Mutational analysis of a minibinder against a Blastococcus membrane protein

The target was the TIGR04222 domain-containing membrane protein from Blastococcus, represented by this sequence: MTTPDGSQLDLYDIAFLAGGAARVVDTALVDLVGDGRLRVHSPGELAVADPSRRHPVEAAVLDAVGTHGHRSVDTIRWRLKDDDRLQELGRRLVDAGLLHRVPWPRAARTGGRPLMRTRRGNGALAVVVAARAADPAHDPTGSLLVAVSGIDAMADPARRAAIFERPQTTLAPPPARRRSRDIDHSDPHLAAYRTGGTAATAGVWVFFDGSSGAG

The starting design was a 70-residue minibinder: DDDDDDEDDDEERRELYREVIETIRYLVKEFGFTKDEAIDMVKQLIPQMSDPRIKALILEVVEEIKAELA

This is the structural model for those sequences.
Amino acid sequence: MTTPDGSQLDLYDIAFLAGGAARVVDTALVDLVGDGRLRVHSPGELAVADPSRRHPVEAAVLDAVGTHGHRSVDTIRWRLKDDDRLQELGRRLVDAGLLHRVPWPRAARTGGRPLMRTRRGNGALAVVVAARAADPAHDPTGSLLVAVSGIDAMADPARRAAIFERPQTTLAPPPARRRSRDIDHSDPHLAAYRTGGTAATAGVWVFFDGSSGAG
Amino acid sequence: DDDDDDEDDDEERRELYREVIETIRYLVKEFGFTKDEAIDMVKQLIPQMSDPRIKALILEVVEEIKAELA
Repeated sequence: MTTPDGSQLDLYDIAFLAGGAARVVDTALVDLVGDGRLRVHSPGELAVADPSRRHPVEAAVLDAVGTHGHRSVDTIRWRLKDDDRLQELGRRLVDAGLLHRVPWPRAARTGGRPLMRTRRGNGALAVVVAARAADPAHDPTGSLLVAVSGIDAMADPARRAAIFERPQTTLAPPPARRRSRDIDHSDPHLAAYRTGGTAATAGVWVFFDGSSGAG
Repeated sequence: DDDDDDEDDDEERRELYREVIETIRYLVKEFGFTKDEAIDMVKQLIPQMSDPRIKALILEVVEEIKAELA
């Protein structure tokens, strides 16, 4: 019997287990830049350098960037929020018993229903986290780190900024009130971002299928 | 008085109540959580929602369910 805990999971399966569709997109962006298929045109603006695709997730991301000019990461993320190839990835993980789809009120289904890692899903992710920690050289693009921990964990802040951060914040001081208006910044957001730590210790972690955790 | 506006709001709230109970029962049945644990899990999702009106309604409903199950 094939275990789903990490022996048969690819990079994008791991990213989805750790942070849903939004994590998958960010992981793909880091990996495609890292292997030269995307290039940074300017900070937060990407262009296709090599349109070859080896995975449906990569195909979706490359399609969202397009072949004529460059595209902002914010636009790429927006184009992918309901992409069928990301939804199919989630369905496969539910079918494999690594995620549960949780019933949820229809009026509250903004972009999807909650997904929760099963015990097997938590175990599979923990194995990957431990394996990466033991051998970081096996993650040459840093995309596995992004898959399990998000872009805030990237070792090189300049590389993160080059891929993800447009210079608009450099042209004007950010409004202090916008940063302060994220009232929920101290509780559920931290739990969601620490998927392998706090939530795994409690044995519970949930996110919405297809929705961004940015809210 | 005017039942049309009240009837729509009441129907939406009743549907939310029913659906939140389904969520809690699913978590208890499928994962073996206690009712309190399932309620806490639902509460963890409320801040992640984007619609502040629905967030407020579901929070009210969850607290009412918690009081009834206590």

All structures and binding outcomes described here came from computation, not from experiment.

The first variant carried Phe31→Ile in helix 1 of the binder, where the phenylalanine lay against target His100 and Met116. The mutation was predicted to be detrimental to binding. Isoleucine reached the same residues, but the binder shifted and its Met41 and Leu45 lost contacts, suggesting that a shorter, branched side chain seated it less well. The starting design remained the parent sequence.

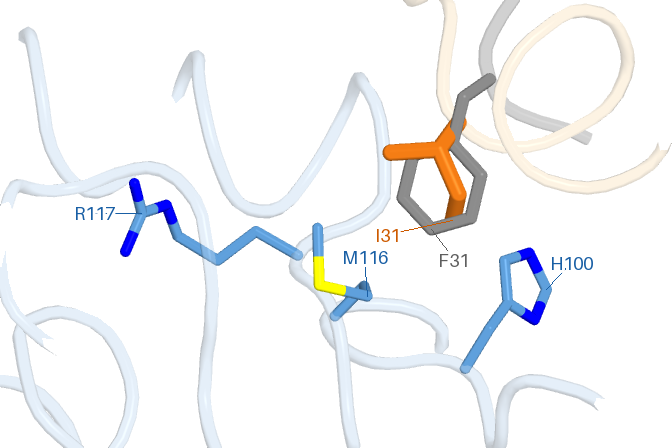
Phe31→Ile beside target His100, Met116 and Arg117, with the old side chain gray, the new one orange and target residues blue. Only one of the repeated predictions is pictured each time, with dashes for its possible hydrogen bonds; the description keeps to bonds found in a majority of the models.

Gln48→Leu replaced a binder loop residue that touched target Phe208. In a word, the predicted effect was neutral, and the mutation was not kept. Leucine found no stable partner and binder Leu45 also left Phe208, so contact with that ring seemed to contribute little.

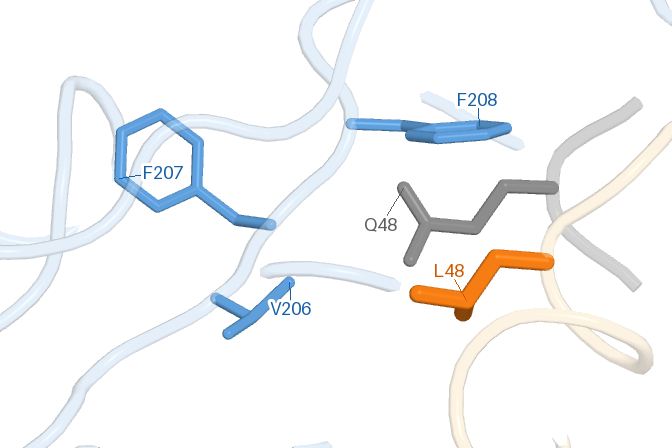
Gln48→Leu with target Val206, Phe207 and Phe208.

Leu16→Ser/Phe31→Ser altered helix 1, where the leucine rested on target Pro105 and the phenylalanine on target His100 and Met116. Relative to the parent sequence, the predicted interaction was far weaker. The binder could not be placed reliably. Small polar serines probably removed needed hydrophobic surface, although their separate effects were unresolved.

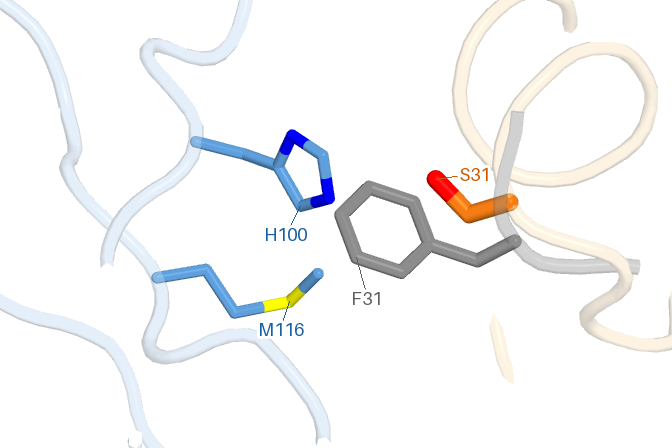
Phe31→Ser near target His100 and Met116, with the variant superimposed on the earlier pose.

Phe31→Tyr/Met49→Asn added a hydroxyl to the ring facing target His100 and Met116, and replaced a loop methionine that touched target Ala108 and Phe208. The pair was predicted to benefit binding and became the parent sequence. Tyr31 lay against target Met116 and Arg117 and hydrogen-bonded to the Arg117 backbone, while Asn49 only grazed target Ser186. In the shifted pose, binder Tyr26 gained a hydrogen bond to target His100, though binder Met41 and Leu45 lost some packing. The new hydrogen bonds were a plausible source of the gain, but neither mutation was tested alone.

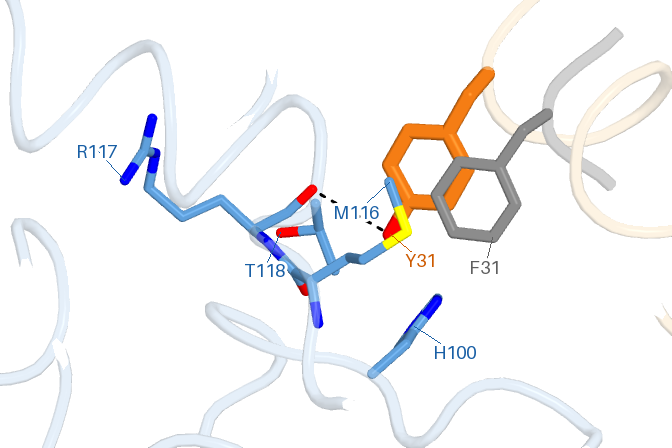
Phe31→Tyr with target His100, Met116, Arg117 and Thr118.

Gln44→Met changed a helix 2 residue that had no consistent contact with the target. The computed outcome was best described as neutral, and glutamine was retained. Methionine merely brushed target Val206, probably burying too little surface to matter.

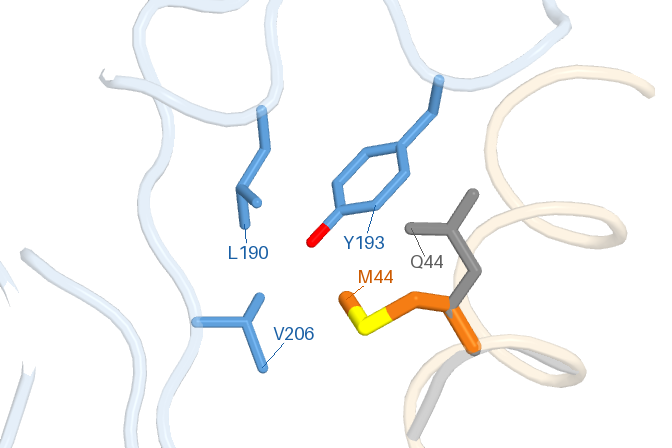
Gln44→Met near target Leu190, Tyr193 and Val206, with the old binder overlaid on the new pose.

Glu19→Leu/Tyr31→Val replaced two helix 1 residues. The glutamate had touched target Pro105 and hydrogen-bonded to the Arg106 backbone, much as the tyrosine bonded to target Arg117. Modelled binding was far weaker than for the parent sequence, and no dependable pose emerged. Neither aliphatic side chain can form hydrogen bonds, which may explain the loss.

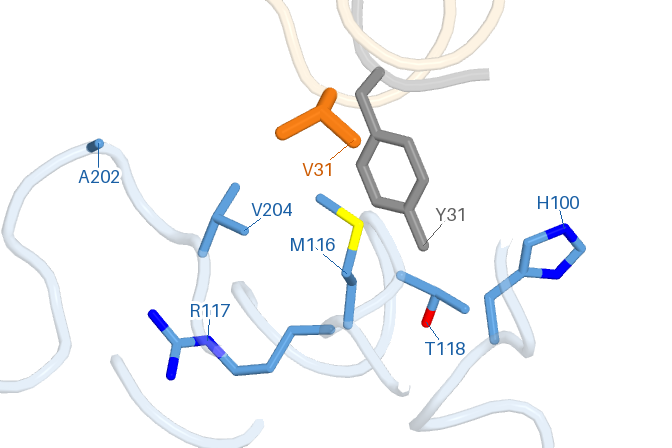
Tyr31→Val among target residues including His100, Met116 and Arg117.

Glu22→Arg/Thr23→Asn also lay in helix 1. Glu22 had contacted target Pro103, while Thr23 had hydrogen-bonded to that proline's backbone and touched target Trp104. Applied together, the mutations were predicted to be highly detrimental. The binding geometry became uncertain, so it was unclear whether the charge reversal, the loss of the threonine hydroxyl or both were responsible.

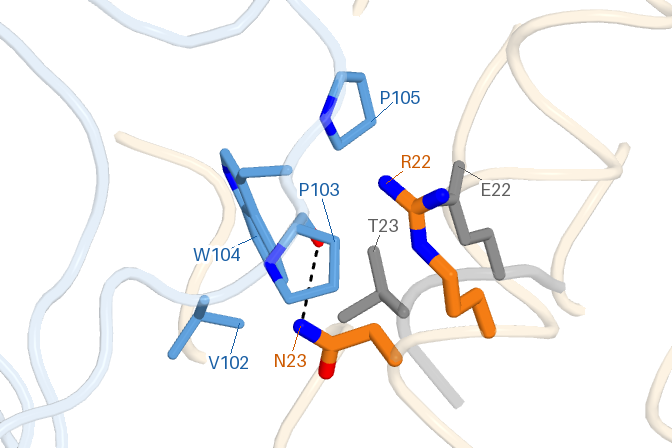
Glu22→Arg/Thr23→Asn along target Val102, Pro103, Trp104 and Pro105.

Tyr26→Trp enlarged a helix 1 aromatic residue that hydrogen-bonded to target His100 and covered Val102 and Pro103. The prediction, in a word, was better, and the mutation entered the parent sequence. Tryptophan gave up the hydrogen bond but spread across target His100, Val102 and Pro103, and binder Met41 regained target Met116 and Val204 as the pose adjusted. The broad indole ring apparently suited this patch better than the phenol did.

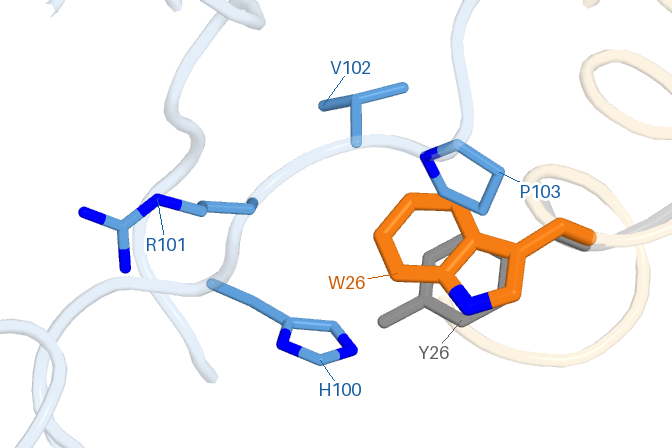
Tyr26→Trp against target His100 through Pro103, with the old binder overlaid on the new pose.

Phe33→Met/Met41→Thr changed a loop residue touching target Met116 and a helix 2 residue touching target Met116 and Val204. The predicted interaction was neither stronger nor weaker, and the parent sequence stood. Met33 made only glancing contact with target Met116 and Val206, while Thr41 still reached Met116. These positions seemed to tolerate somewhat lighter packing.

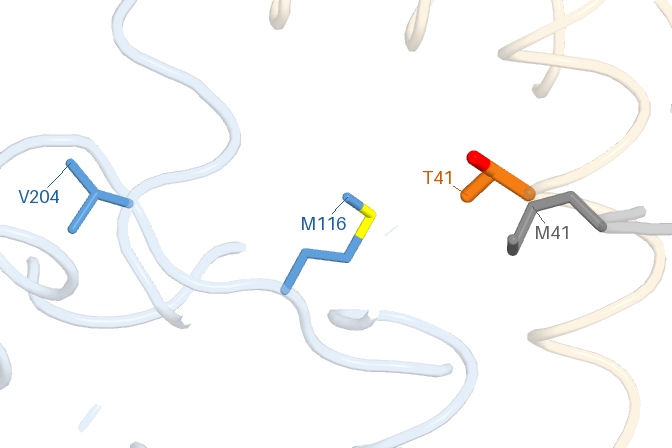
Met41→Thr with target Met116 and Val204.

Glu19→Asp/Val42→Trp shortened the glutamate, which touched target Pro105 and now held Arg106 by a salt bridge as well as the backbone hydrogen bond. It also enlarged a helix 2 valine resting on target Trp104. The combination was predicted to harm binding severely. Asp19 kept the packing and hydrogen bond but lacked the salt bridge. Trp42 reached target Trp104 and Pro105, while binder Phe33 and Ile46 lost contacts. Either the shorter acid or displacement by the bulky ring could have been responsible.

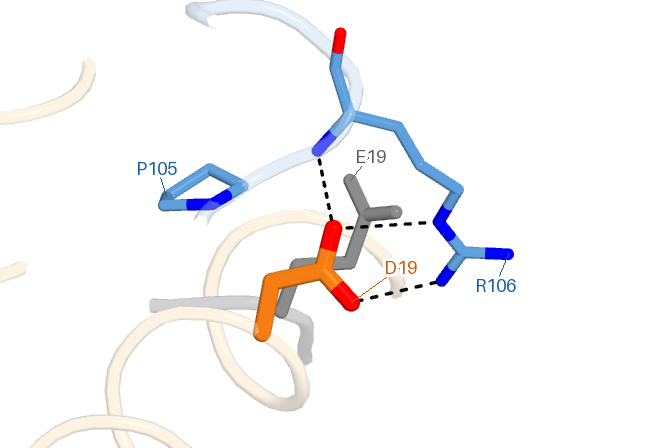
Glu19→Asp with target Pro105 and Arg106.

Glu19→His/Phe33→Tyr removed the acid paired with target Arg106 and added a hydroxyl to the loop ring on target Met116. In short, the computed result was far worse. The binder adopted a different pose, with His19 against target Trp104 and Pro105, and Tyr33 hydrogen-bonded to target His100 and touching Arg119. These contacts may have been poor substitutes for the link to Arg106.

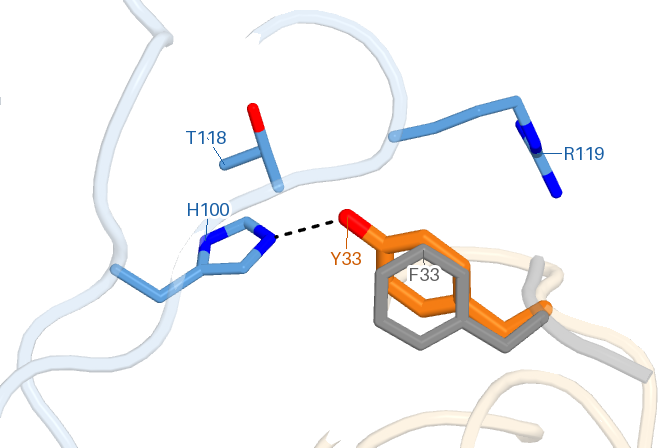
Phe33→Tyr near target His100, Thr118 and Arg119, with the old binder overlaid on the new pose.

Pro47→Leu/Asn49→Met altered loop residues that contacted target Phe208 and Gly215, respectively. Compared with the parent sequence, predicted binding was much weaker. Leu47 had no lasting partner, and Met49 lay on target Trp104. The shifted binder gained contacts with target Arg119, Trp205 and Val206, but its Tyr31 no longer packed against target Arg117. The contacts did not readily explain so large a decline; proline may have been needed to shape the loop.

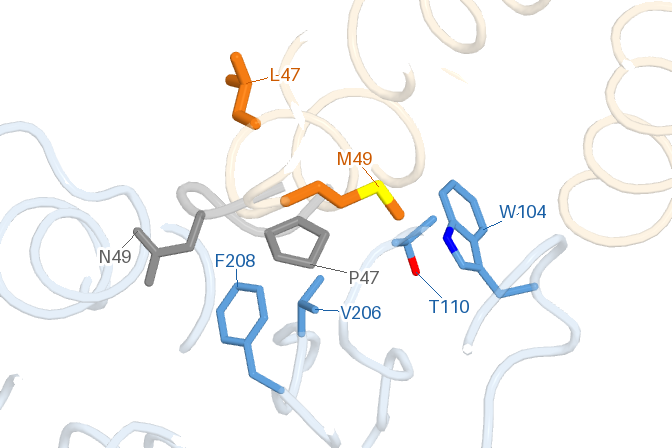
Pro47→Leu/Asn49→Met near target Trp104, Thr110, Val206 and Phe208, with the old binder overlaid on the new pose.

Tyr31→Glu replaced the ring that lay on target Met116 and Arg117 and bonded to the Arg117 backbone. This mutation was predicted to be detrimental. Glutamate still touched Met116 but hydrogen-bonded to target His100 instead, suggesting that a flexible acid could not reproduce the reach and packing of tyrosine.

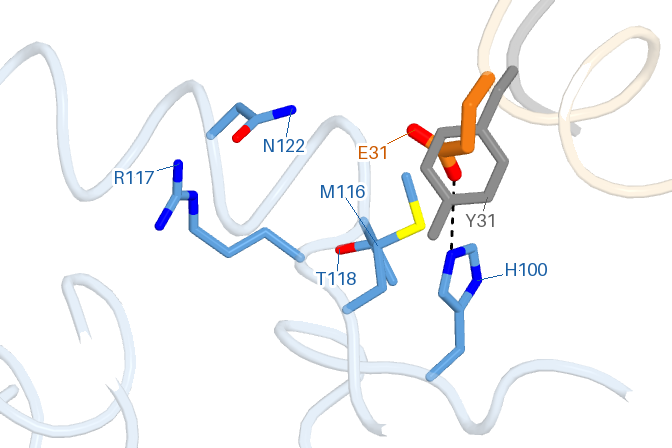
Tyr31→Glu among target residues including His100, Met116 and Arg117.

Ile46→Tyr/Pro47→Val changed adjacent loop residues that touched target Trp104 and Phe208, respectively. Put briefly, the variant was predicted to be much worse. Neither new side chain engaged the target steadily, and binder Met41 lost target Val204, although binder Thr23 gained packing on target Pro103. Reduced coverage of Trp104 or a loop deprived of its proline could account for the result.

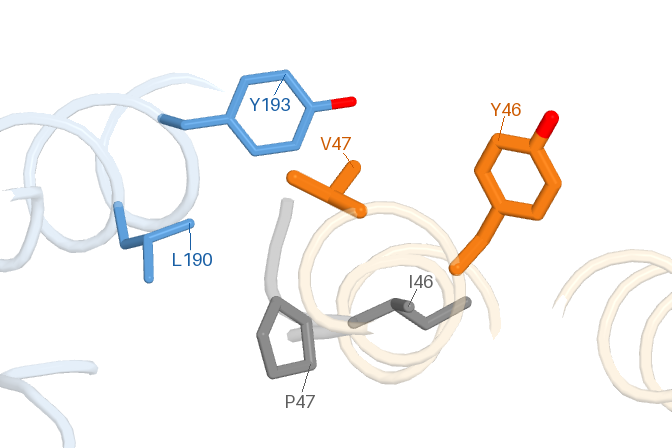
Ile46→Tyr/Pro47→Val with target Leu190 and Tyr193, with the old binder overlaid on the new pose.

Glu37→Asn/Leu45→Met modified helix 2, where the glutamate had no stable partner and the leucine sat among target Val102, Trp104, Pro114 and Met116. Modelled binding was about as strong as for the parent sequence, which was retained. Met45 kept those contacts except Met116, which binder Met41 also lost. One hydrophobic side chain apparently stood in for another of similar size.

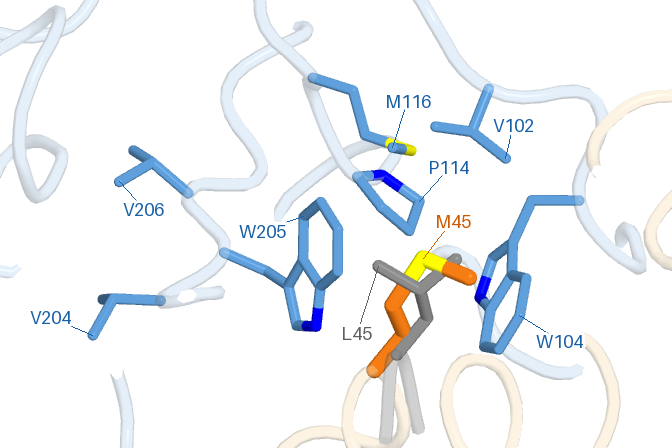
Leu45→Met among target residues including Val102, Trp104, Pro114 and Met116.

Leu45→Ala/Gln48→Glu truncated the leucine in that same hydrophobic cluster and placed a charge at a loop position that by then made no steady contact. The pair was predicted to be beneficial and became the parent sequence. Ala45 touched target Trp104, Trp205 and Phe207, while Glu48 remained unengaged. Binder Phe33 and Glu37 reached target Thr201, and a backbone hydrogen bond linked binder Met41 to target Trp205, although binder Ile46 and Ile54 lost contacts. The small alanine may have let helix 2 settle against this second stretch of the target, but a contribution from the added charge could not be excluded.

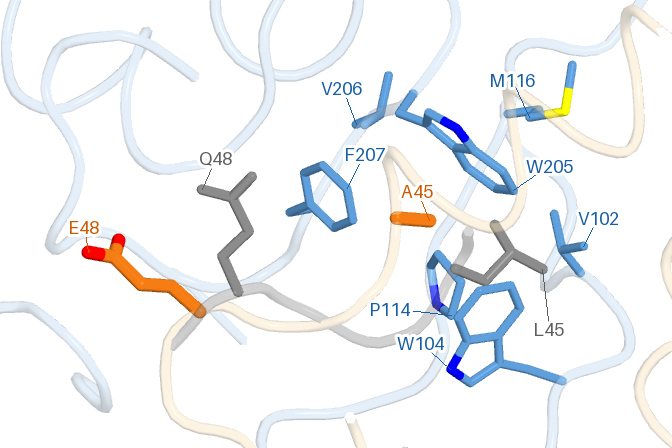
Leu45→Ala/Gln48→Glu with target residues including Trp104, Trp205 and Phe207.

Phe33→Arg/Ile58→Trp replaced the loop ring on target Met116 and Thr201, together with a helix 3 residue that skimmed target Ala108. Relative to the new parent sequence, the predicted interaction was far weaker. Trp58 lay against target Trp104, Pro105 and Ala108, but Arg33 only brushed target Met116, Asp209 and Ser211, and helix 2 lost packing on target Thr201 and Val204. A charge at a nonpolar site, added bulk on helix 3 or both probably unseated the binder.

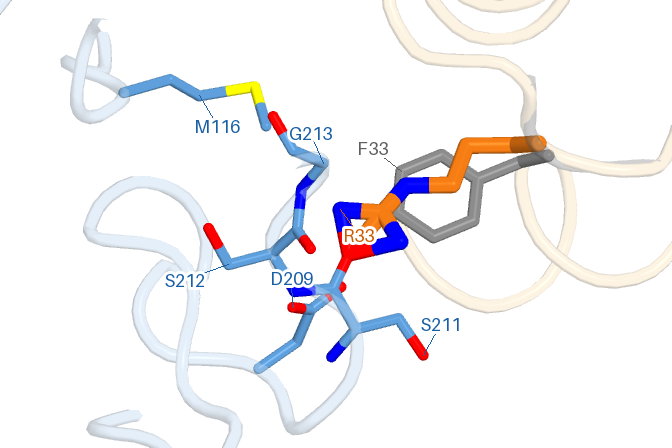
Phe33→Arg near target Met116, Asp209 and Ser211, with the old binder overlaid on the new pose.

Tyr31→Leu removed the phenol that contacted target His100 and Met116 and bonded to the Arg117 backbone. The prediction was, simply, far worse. Leucine preserved the local packing but not the hydrogen bond. Binder Phe33 lost target Thr201 and binder Ala45 lost target Phe207, while binder Thr23 gained packing on target Pro103. This single mutation suggested that hydrophobic contact alone could not replace tyrosine here.

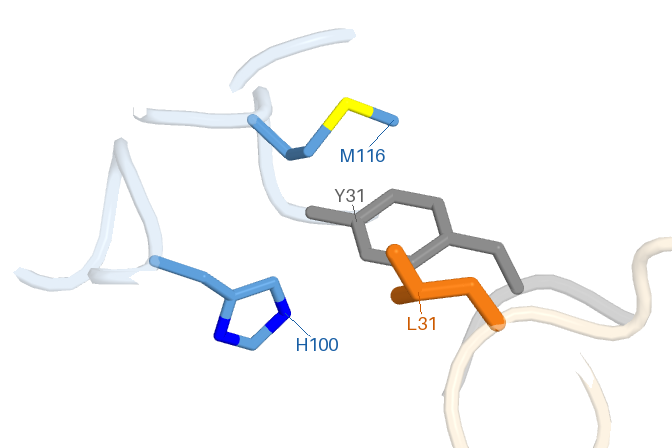
Tyr31→Leu with target His100 and Met116, with the old binder overlaid on the new pose.

The best design overall carried Tyr26→Trp/Phe31→Tyr/Leu45→Ala/Gln48→Glu/Met49→Asn. It was predicted to bind far better than the starting design, through a confidently modelled interface.

Its sequence was: DDDDDDEDDDEERRELYREVIETIRWLVKEYGFTKDEAIDMVKQAIPENSDPRIKALILEVVEEIKAELA

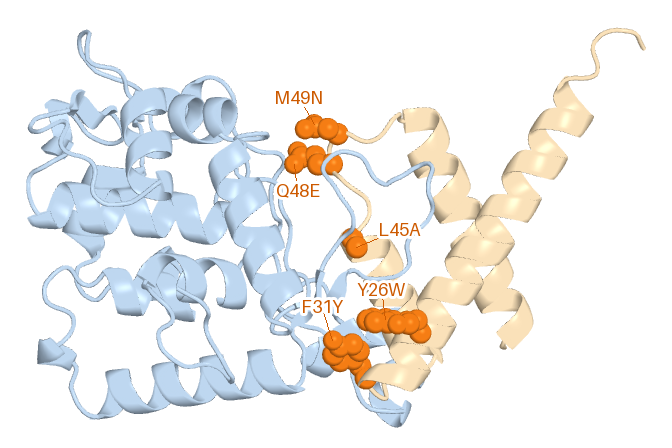
The final complex, with the target pale blue, the binder pale orange and side chains that differ from the start shown as orange spheres.

Taken together, the predictions favored a binder whose helix 1 followed the target from His100 to Arg106 and covered Met116, combining nonpolar packing with hydrogen bonds to the target backbone. Single mutations supported a broad tryptophan at binder position 26 and a tyrosine at 31 that bonded to target Arg117. Paired mutations pointed, less directly, to keeping hydrophobic residues at binder positions 16 and 33, a long acid at 19, glutamate and threonine at 22 and 23, a compact valine at 42 and proline at 47. Alanine at 45, introduced with glutamate at 48, was favored in a pose that reached target Thr201, Trp205 and Phe207.

The predictions disfavored aliphatic, small or acidic replacements at binder position 31, along with every variant that replaced Glu19 or Pro47 or placed tryptophan at 42 or 58. Added bulk and new contacts were no assurance of better predicted binding when they came at the expense of existing ones.